# Strand pairing and side-chain packing on a YCII-related domain

An exposed strand edge needs backbone hydrogen bonds in register, while the nonpolar side chains beside it need covering. This site on the YCII-related domain-containing protein from Chitinophaga terrae posed both problems to a 94-residue minibinder. Every structure and binding outcome described here was computed, not measured.

Target sequence: MGPVDYNSLHHAMVFFERLKENDKRREAFYSCLEQRGKVCLRGNAQNNACEFILFFVSDHSELWELIEQDPGIQSGYCRLTDAYPVLLTATRQTASPSAIK

Starting binder: HLFALVELNVIEIDDGLVISVELQPPLPGARNKKSRERFERLAQALREFKAEYDEARENGESFEEVIERYADKDDDEAQAFYVLLELAFKRLTS

This is the structural model for those sequences.
């Protein structure tokens, strides 16, 4: 069992502070990213003051390129507050996981 | 003050499915004081979820039932993370 598994996935959980309401350019931008498989889900919190977006990207350079192209960032309608890389892996074992290391 | 290297949580689910969640420190381009505090809150939420799920599983509760309880929390960071866990579970089990 190595550090890379059958379902290892590279994600980044990204948080934004909403300063103004989204415009249609930003909604179109993220719809496009969802269609391309680069954004897995979008959520809101704190009565729409905070937004989180789960990205699926090949590396951190791709993540930053996408964020820099966000129309909301470019126009000042939102501000990036955090980006946390998350590596998700899964295995299916027929015995206790502690028995296989 | 150094960031923690990573936060790794191994969650054993039904039928020998094991999900490993590695939360890494915040990327430098977005960092501020609250980013470190949020990392610690997310890491703690992961540890608390794992502890509660381990006990709930012994009592016959499903992963989805436990996740639903935690997805309703009024904490932006924890809620976002629990939605991620549910997505991972559904994708990896079906």
């Amino acid at each position: 069992m190595g550090p890379v598994d059958y379902n290892s996935l590279h994600h980044a959980m990204v948080f934004f502070e909403r300063l103004k309401e989204n415009d249609k350019r930003r909604e179109a931008f993220y719809s496009c990213l969802e269609q391309r498989g680069k954004v897995c889900l979008r959520g809101n919190a704190q009565n729409n003051a905070c937004e989180f977006i789960l990205f699926f990207v090949s590396d951190h350079s791709e993540l930053w390129e996408l964020i820099e192209q966000d129309p909301g960032i470019q126009s000042g309608y939102c501000r990036l507050t955090d980006a946390y890389p998350v590596l998700l892996t899964a295995t299916r074992q027929t015995a206790s996981p502690s028995a296989i290391k | 003050h150094l960031f923690a290297l990573v936060e790794l949580n191994v969650i054993e689910i039904d039928d020998g499915l094991v999900i490993s969640v590695e939360l890494q420190p915040p990327l430098p381009g977005a960092r501020n004081k609250k980013s470190r505090e949020r990392f610690e809150r997310l890491a703690q939420a992961l540890r608390e979820f794992k502890a509660e799920y381990d006990e709930a599983r012994e009592n016959g509760e499903s992963f989805e039932e436990v996740i639903e309880r935690y997805a309703d929390k009024d904490d932006d960071e924890a809620q976002a993370f629990y939605v991620l866990l549910e997505l991972a579970f559904k994708r990896l089990t079906s």

In the starting model, binder strand 2 paired with target P85 through T91. The following loop reached target W64 and A83, helix 1 covered target D82 and Y84, and helix 3 lay across target M13, F52 and L54. Each trial mutated the working design, the best binder so far, and was compared with it.

## Strand 2 and its surroundings

Trial 1 made E22M in strand 2, where the glutamate packed against target L87 and paired with its backbone. The mutation was predicted to be harmful. Methionine kept both interactions, and although binder A30 lost touch with target L80, the local contacts offered no explanation.

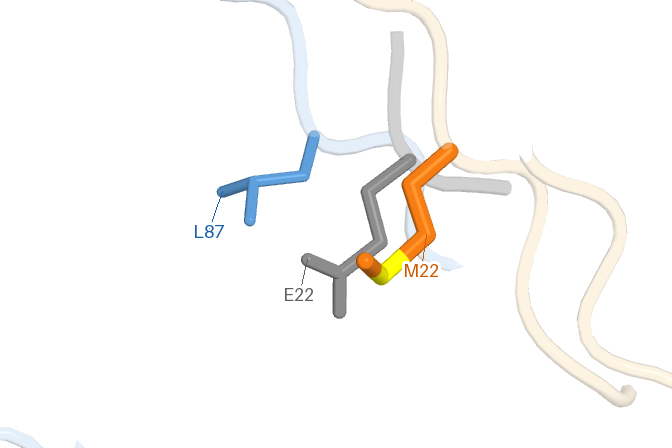
E22M beside target L87, with the old side chain gray, the new one orange and target residues blue. Only one of the repeated predictions is pictured each time, with dashes for its possible hydrogen bonds; the description keeps to bonds found in a majority of the models.

Trial 2 tested L27T+A30L in the loop after the strand. Binder L27 had touched target H60, W64, A83 and P85, with a backbone hydrogen bond to A83, while binder A30 rested on target L80 and D82. The pair was expected to reduce affinity. The new leucine added target W64 and A83, but threonine retained only target H60. Extra packing at one position probably could not replace the anchoring lost at the other.

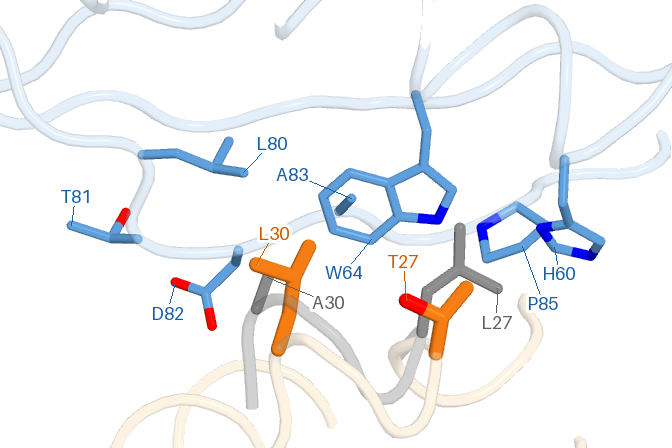
L27T+A30L among target H60, W64, L80, D82, A83 and P85.

In trial 3, L17I altered a strand residue lying against target R92. It was predicted to be harmless, though without benefit, and was not kept. Isoleucine made the same contact, suggesting that either aliphatic shape could rest against the arginine.

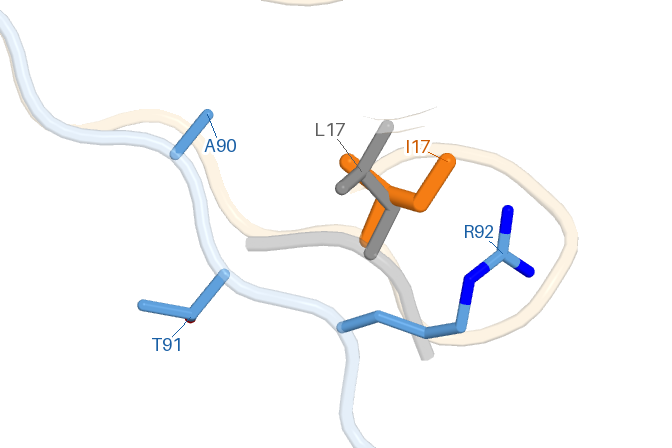
L17I near target A90, T91 and R92.

Trial 4 introduced T93K at the end of helix 3, where threonine had no lasting target contact. Expected affinity stayed about the same. A few contacts shifted elsewhere, but lysine also found no steady partner, consistent with a peripheral position.

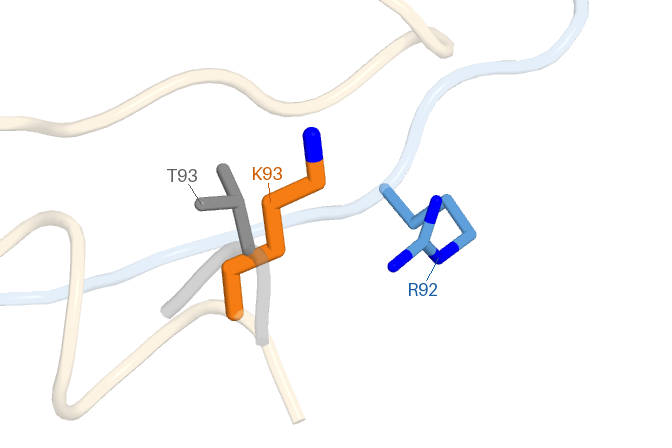
T93K with target R92.

Trial 5 combined S20E+Q24N. The serine had paired with the backbone of target T89, and the glutamine both paired with and packed against target P85. The predicted effect was neutral. These interactions survived and asparagine added a hydrogen bond to the backbone of target P85, so the pairing apparently tolerated other polar side chains.

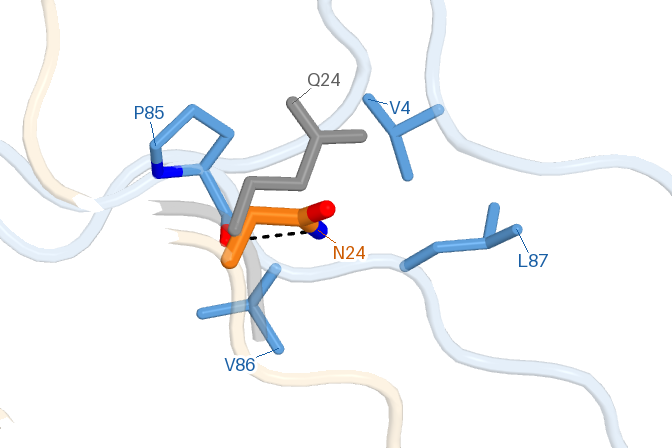
Q24N near target V4, P85, V86 and L87.

## The helices and the strand edge

Trial 6 made R38G in helix 1. The arginine had packed against target F15, D82 and Y84, hydrogen-bonded to target T81 and formed a salt bridge with target D82. Its replacement was expected to reduce affinity. Glycine held none of these contacts, and binder A30 came away from target L80 and D82. Arginine probably suited this spot by offering both a long nonpolar stem and a complementary charge.

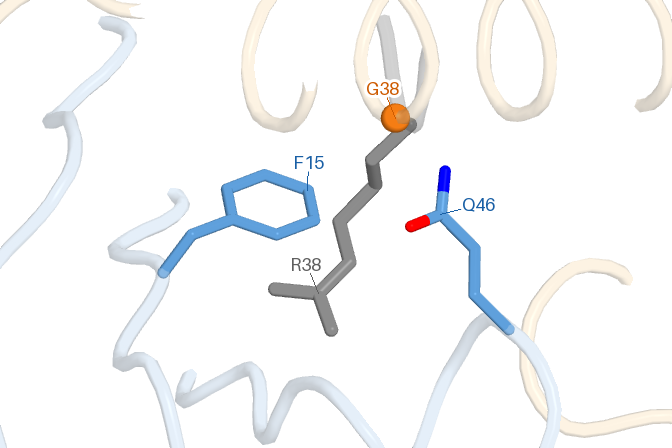
R38G with target F15 and Q46, the old binder overlaid on the new pose.

Trial 7, D14T+E22D, changed a strand 1 aspartate with no stable target contact and the glutamate on target L87. Together they were predicted to be harmful. Neither position gained or lost a contact. Aspartate's poor fit to strands may have contributed, but the two effects were not separated.

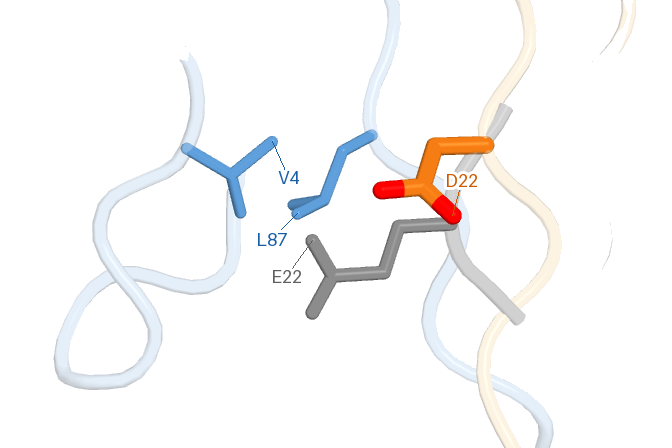
E22D near target V4 and L87.

Trial 8 tested D15M+E22D, again shortening the glutamate on target L87 and also replacing a loop aspartate whose backbone bonded to target R92. A large reduction in affinity was expected. Binder D22 held its contacts, but methionine had no steady partner, binder L23 left target Y84, and binder A30 left target L80. Since the previous trial shared E22D, D15M appeared more costly than D14T, perhaps because aspartate supported the turn.

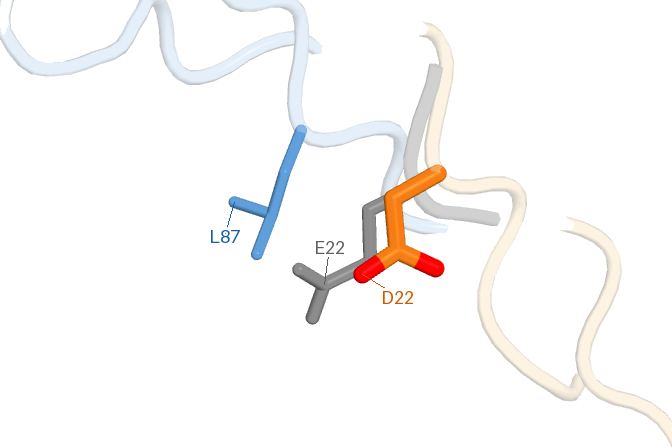
E22D beside target L87.

In trial 9, G16R+D76Y changed two loops. The glycine had paired with the backbone of target Q93, and the aspartate had touched target A45 and hydrogen-bonded to target Q46. The combination was predicted to be harmful. Tyrosine spread over target F15, N44, A45, C50, E51 and F52, while arginine kept the backbone bond but brought positive charge near target R92. Repulsion or lost glycine flexibility may have outweighed the wider packing.

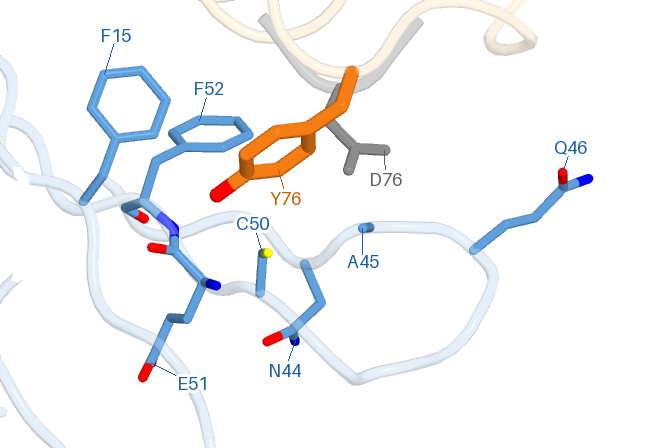
D76Y among target F15, N44, A45, Q46, C50, E51 and F52.

Trial 10 made V18I, at a strand residue paired with target T91. No real change in affinity was expected. Isoleucine preserved the pairing and reached target Q93, but a methyl group against a polar loop residue probably offered little.

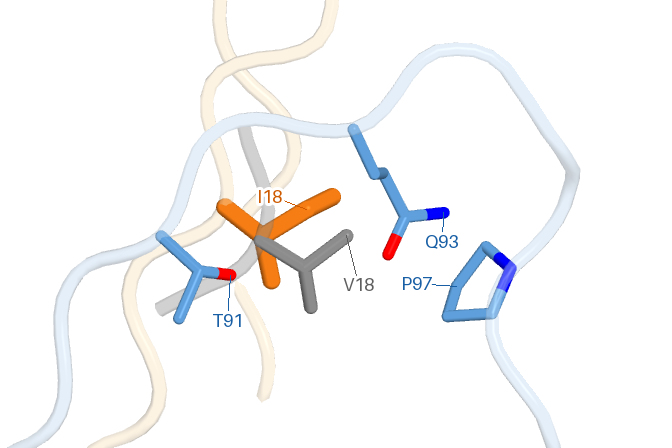
V18I near target T91, Q93 and P97.

Trial 11 joined L42A+A80N. The leucine in helix 1 had touched target Y84, and the alanine in helix 3 had sat on target M13, F15 and F52. This pair was expected to reduce affinity. Asparagine lost target M13, and binder positions 23, 26, 35 and 42 all lost interactions with target Y84, despite new hydrogen bonds from binder N32. Uncovering the ring and placing an amide on a nonpolar patch were both plausible causes. The starting sequence remained the working design.

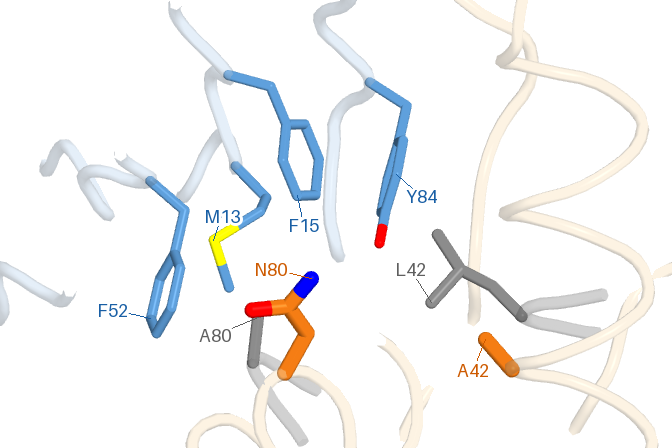
L42A+A80N with target M13, F15, F52 and Y84.

## The loops and the face of helix 3

Trial 12 tested I19M+P25Y. The strand isoleucine had only grazed target T89 and A90, as had the loop proline target A83 and P85. The pair was predicted to be helpful and entered the working design. Neither new side chain made much contact. However, binder A30 gained packing against target W64 and A83 and a backbone hydrogen bond to the latter, while binder L27 stopped packing against target A83. The benefit may have come from the loop settling differently, though neither mutation could be credited alone.

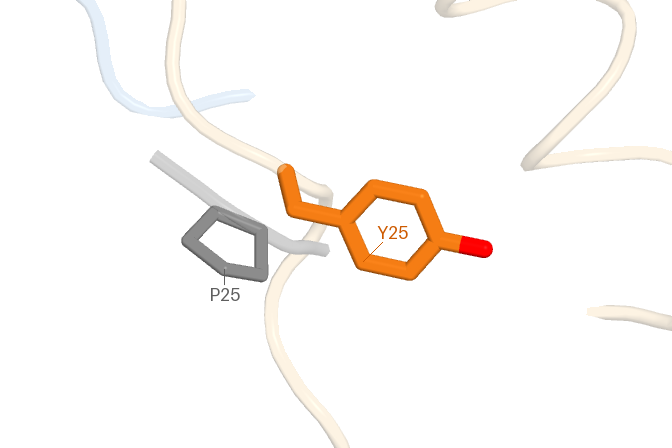
P25Y, with no target residue close enough to be drawn.

Trial 13 made D76E, lengthening the loop residue that touched target A45 and hydrogen-bonded to target Q46. The change was predicted to be harmless but no improvement, and was set aside. Glutamate kept only target A45, suggesting that the hydrogen bond contributed little.

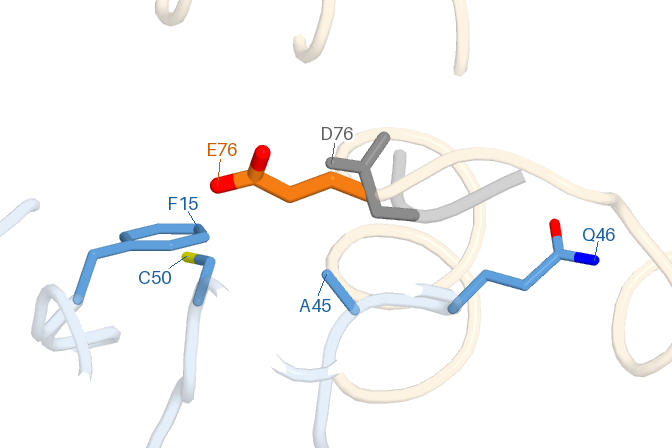
D76E near target F15, A45, Q46 and C50.

In trial 14, G16Y+L92M replaced the turn glycine, now only brushing target T91 through Q93, and a helix 3 leucine on target A90. Affinity was expected to fall. Tyrosine packed against and bonded to target Q93, methionine kept target A90, and binder E12 and D15 formed salt bridges with target R92. Meanwhile binder D76 and Q79 lost packing against target Q46 and F52, respectively. The contacts gave no clear cause, although both trials that replaced binder G16 fitted a turn needing glycine.

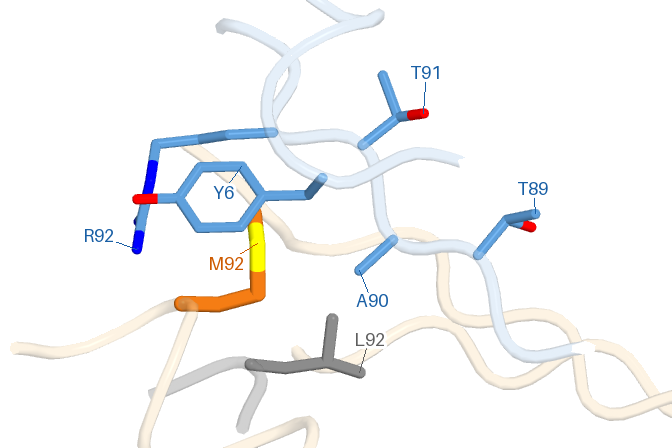
L92M near target Y6, T89, A90, T91 and R92.

Trial 15 made A30V, where alanine nestled against target W64, L80, D82 and A83 and paired with the backbone of the last. The mutation was predicted to be very harmful. Valine kept the packing partners but lost the backbone bond, and binder N32 lost its bond to target T81. A larger side chain probably held the loop out of hydrogen-bonding position, which also fitted the earlier trial containing A30L.

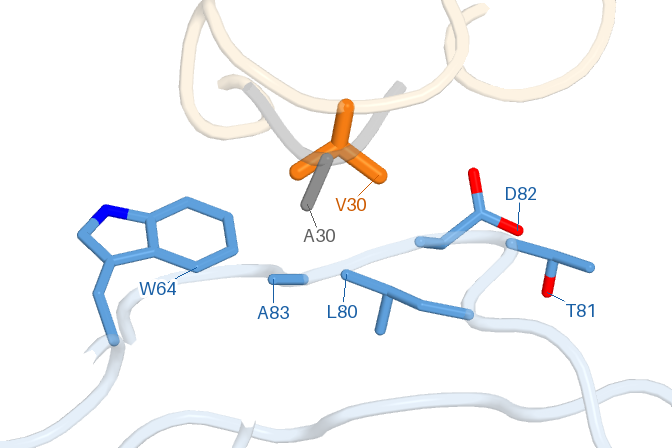
A30V among target W64, L80, T81, D82 and A83.

Trial 16 introduced V83Y in helix 3, where valine touched target L41 and F52. It was expected to enhance affinity and was carried forward. Tyrosine lay against target C40 and L41, and binder E77, A80 and F81 gained target F15, L54 and V86, respectively, while binder D76 lost its packing. The ring may have seated the helix better across the sheet.

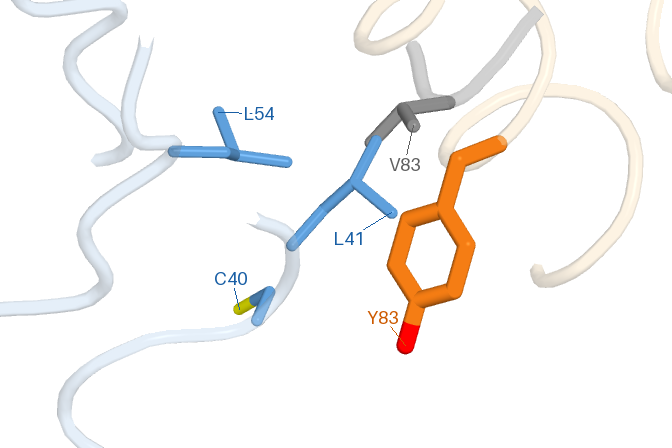
V83Y with target C40, L41 and L54, the old binder overlaid on the new pose.

## The whole interface

The best design carried I19M+P25Y+V83Y and was predicted to bind far better than the start.

Final binder: HLFALVELNVIEIDDGLVMSVELQYPLPGARNKKSRERFERLAQALREFKAEYDEARENGESFEEVIERYADKDDDEAQAFYYLLELAFKRLTS

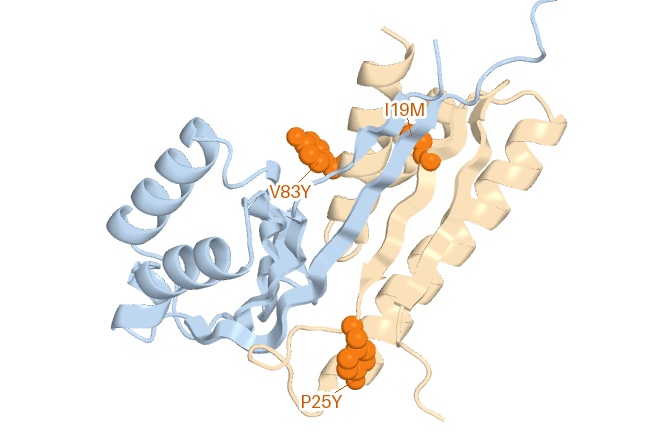
The final complex, with the target pale blue, the binder pale orange and side chains that differ from the start as orange spheres.

The predictions favored a strand paired to the target's edge through binder positions 18, 20, 22 and 24. Side chains at 17, 18, 20 and 24 tolerated the changes tried, whereas every trial replacing binder E22, D14, D15 or G16 fared worse, mostly alongside another mutation. In the following loop, the models preferred leucine at 27 and a small alanine at 30, both bonded to the backbone of target A83, with binder M19 and Y25 kept together.

On the helices, they favored arginine at binder position 38 against target D82, leucine at 42 over target Y84, alanine at 80 on the nonpolar sheet, and tyrosine at 83 beside target C40 and L41. They argued against enlarging position 30, stripping the side chains around target Y84, or judging a mutation by added contacts alone.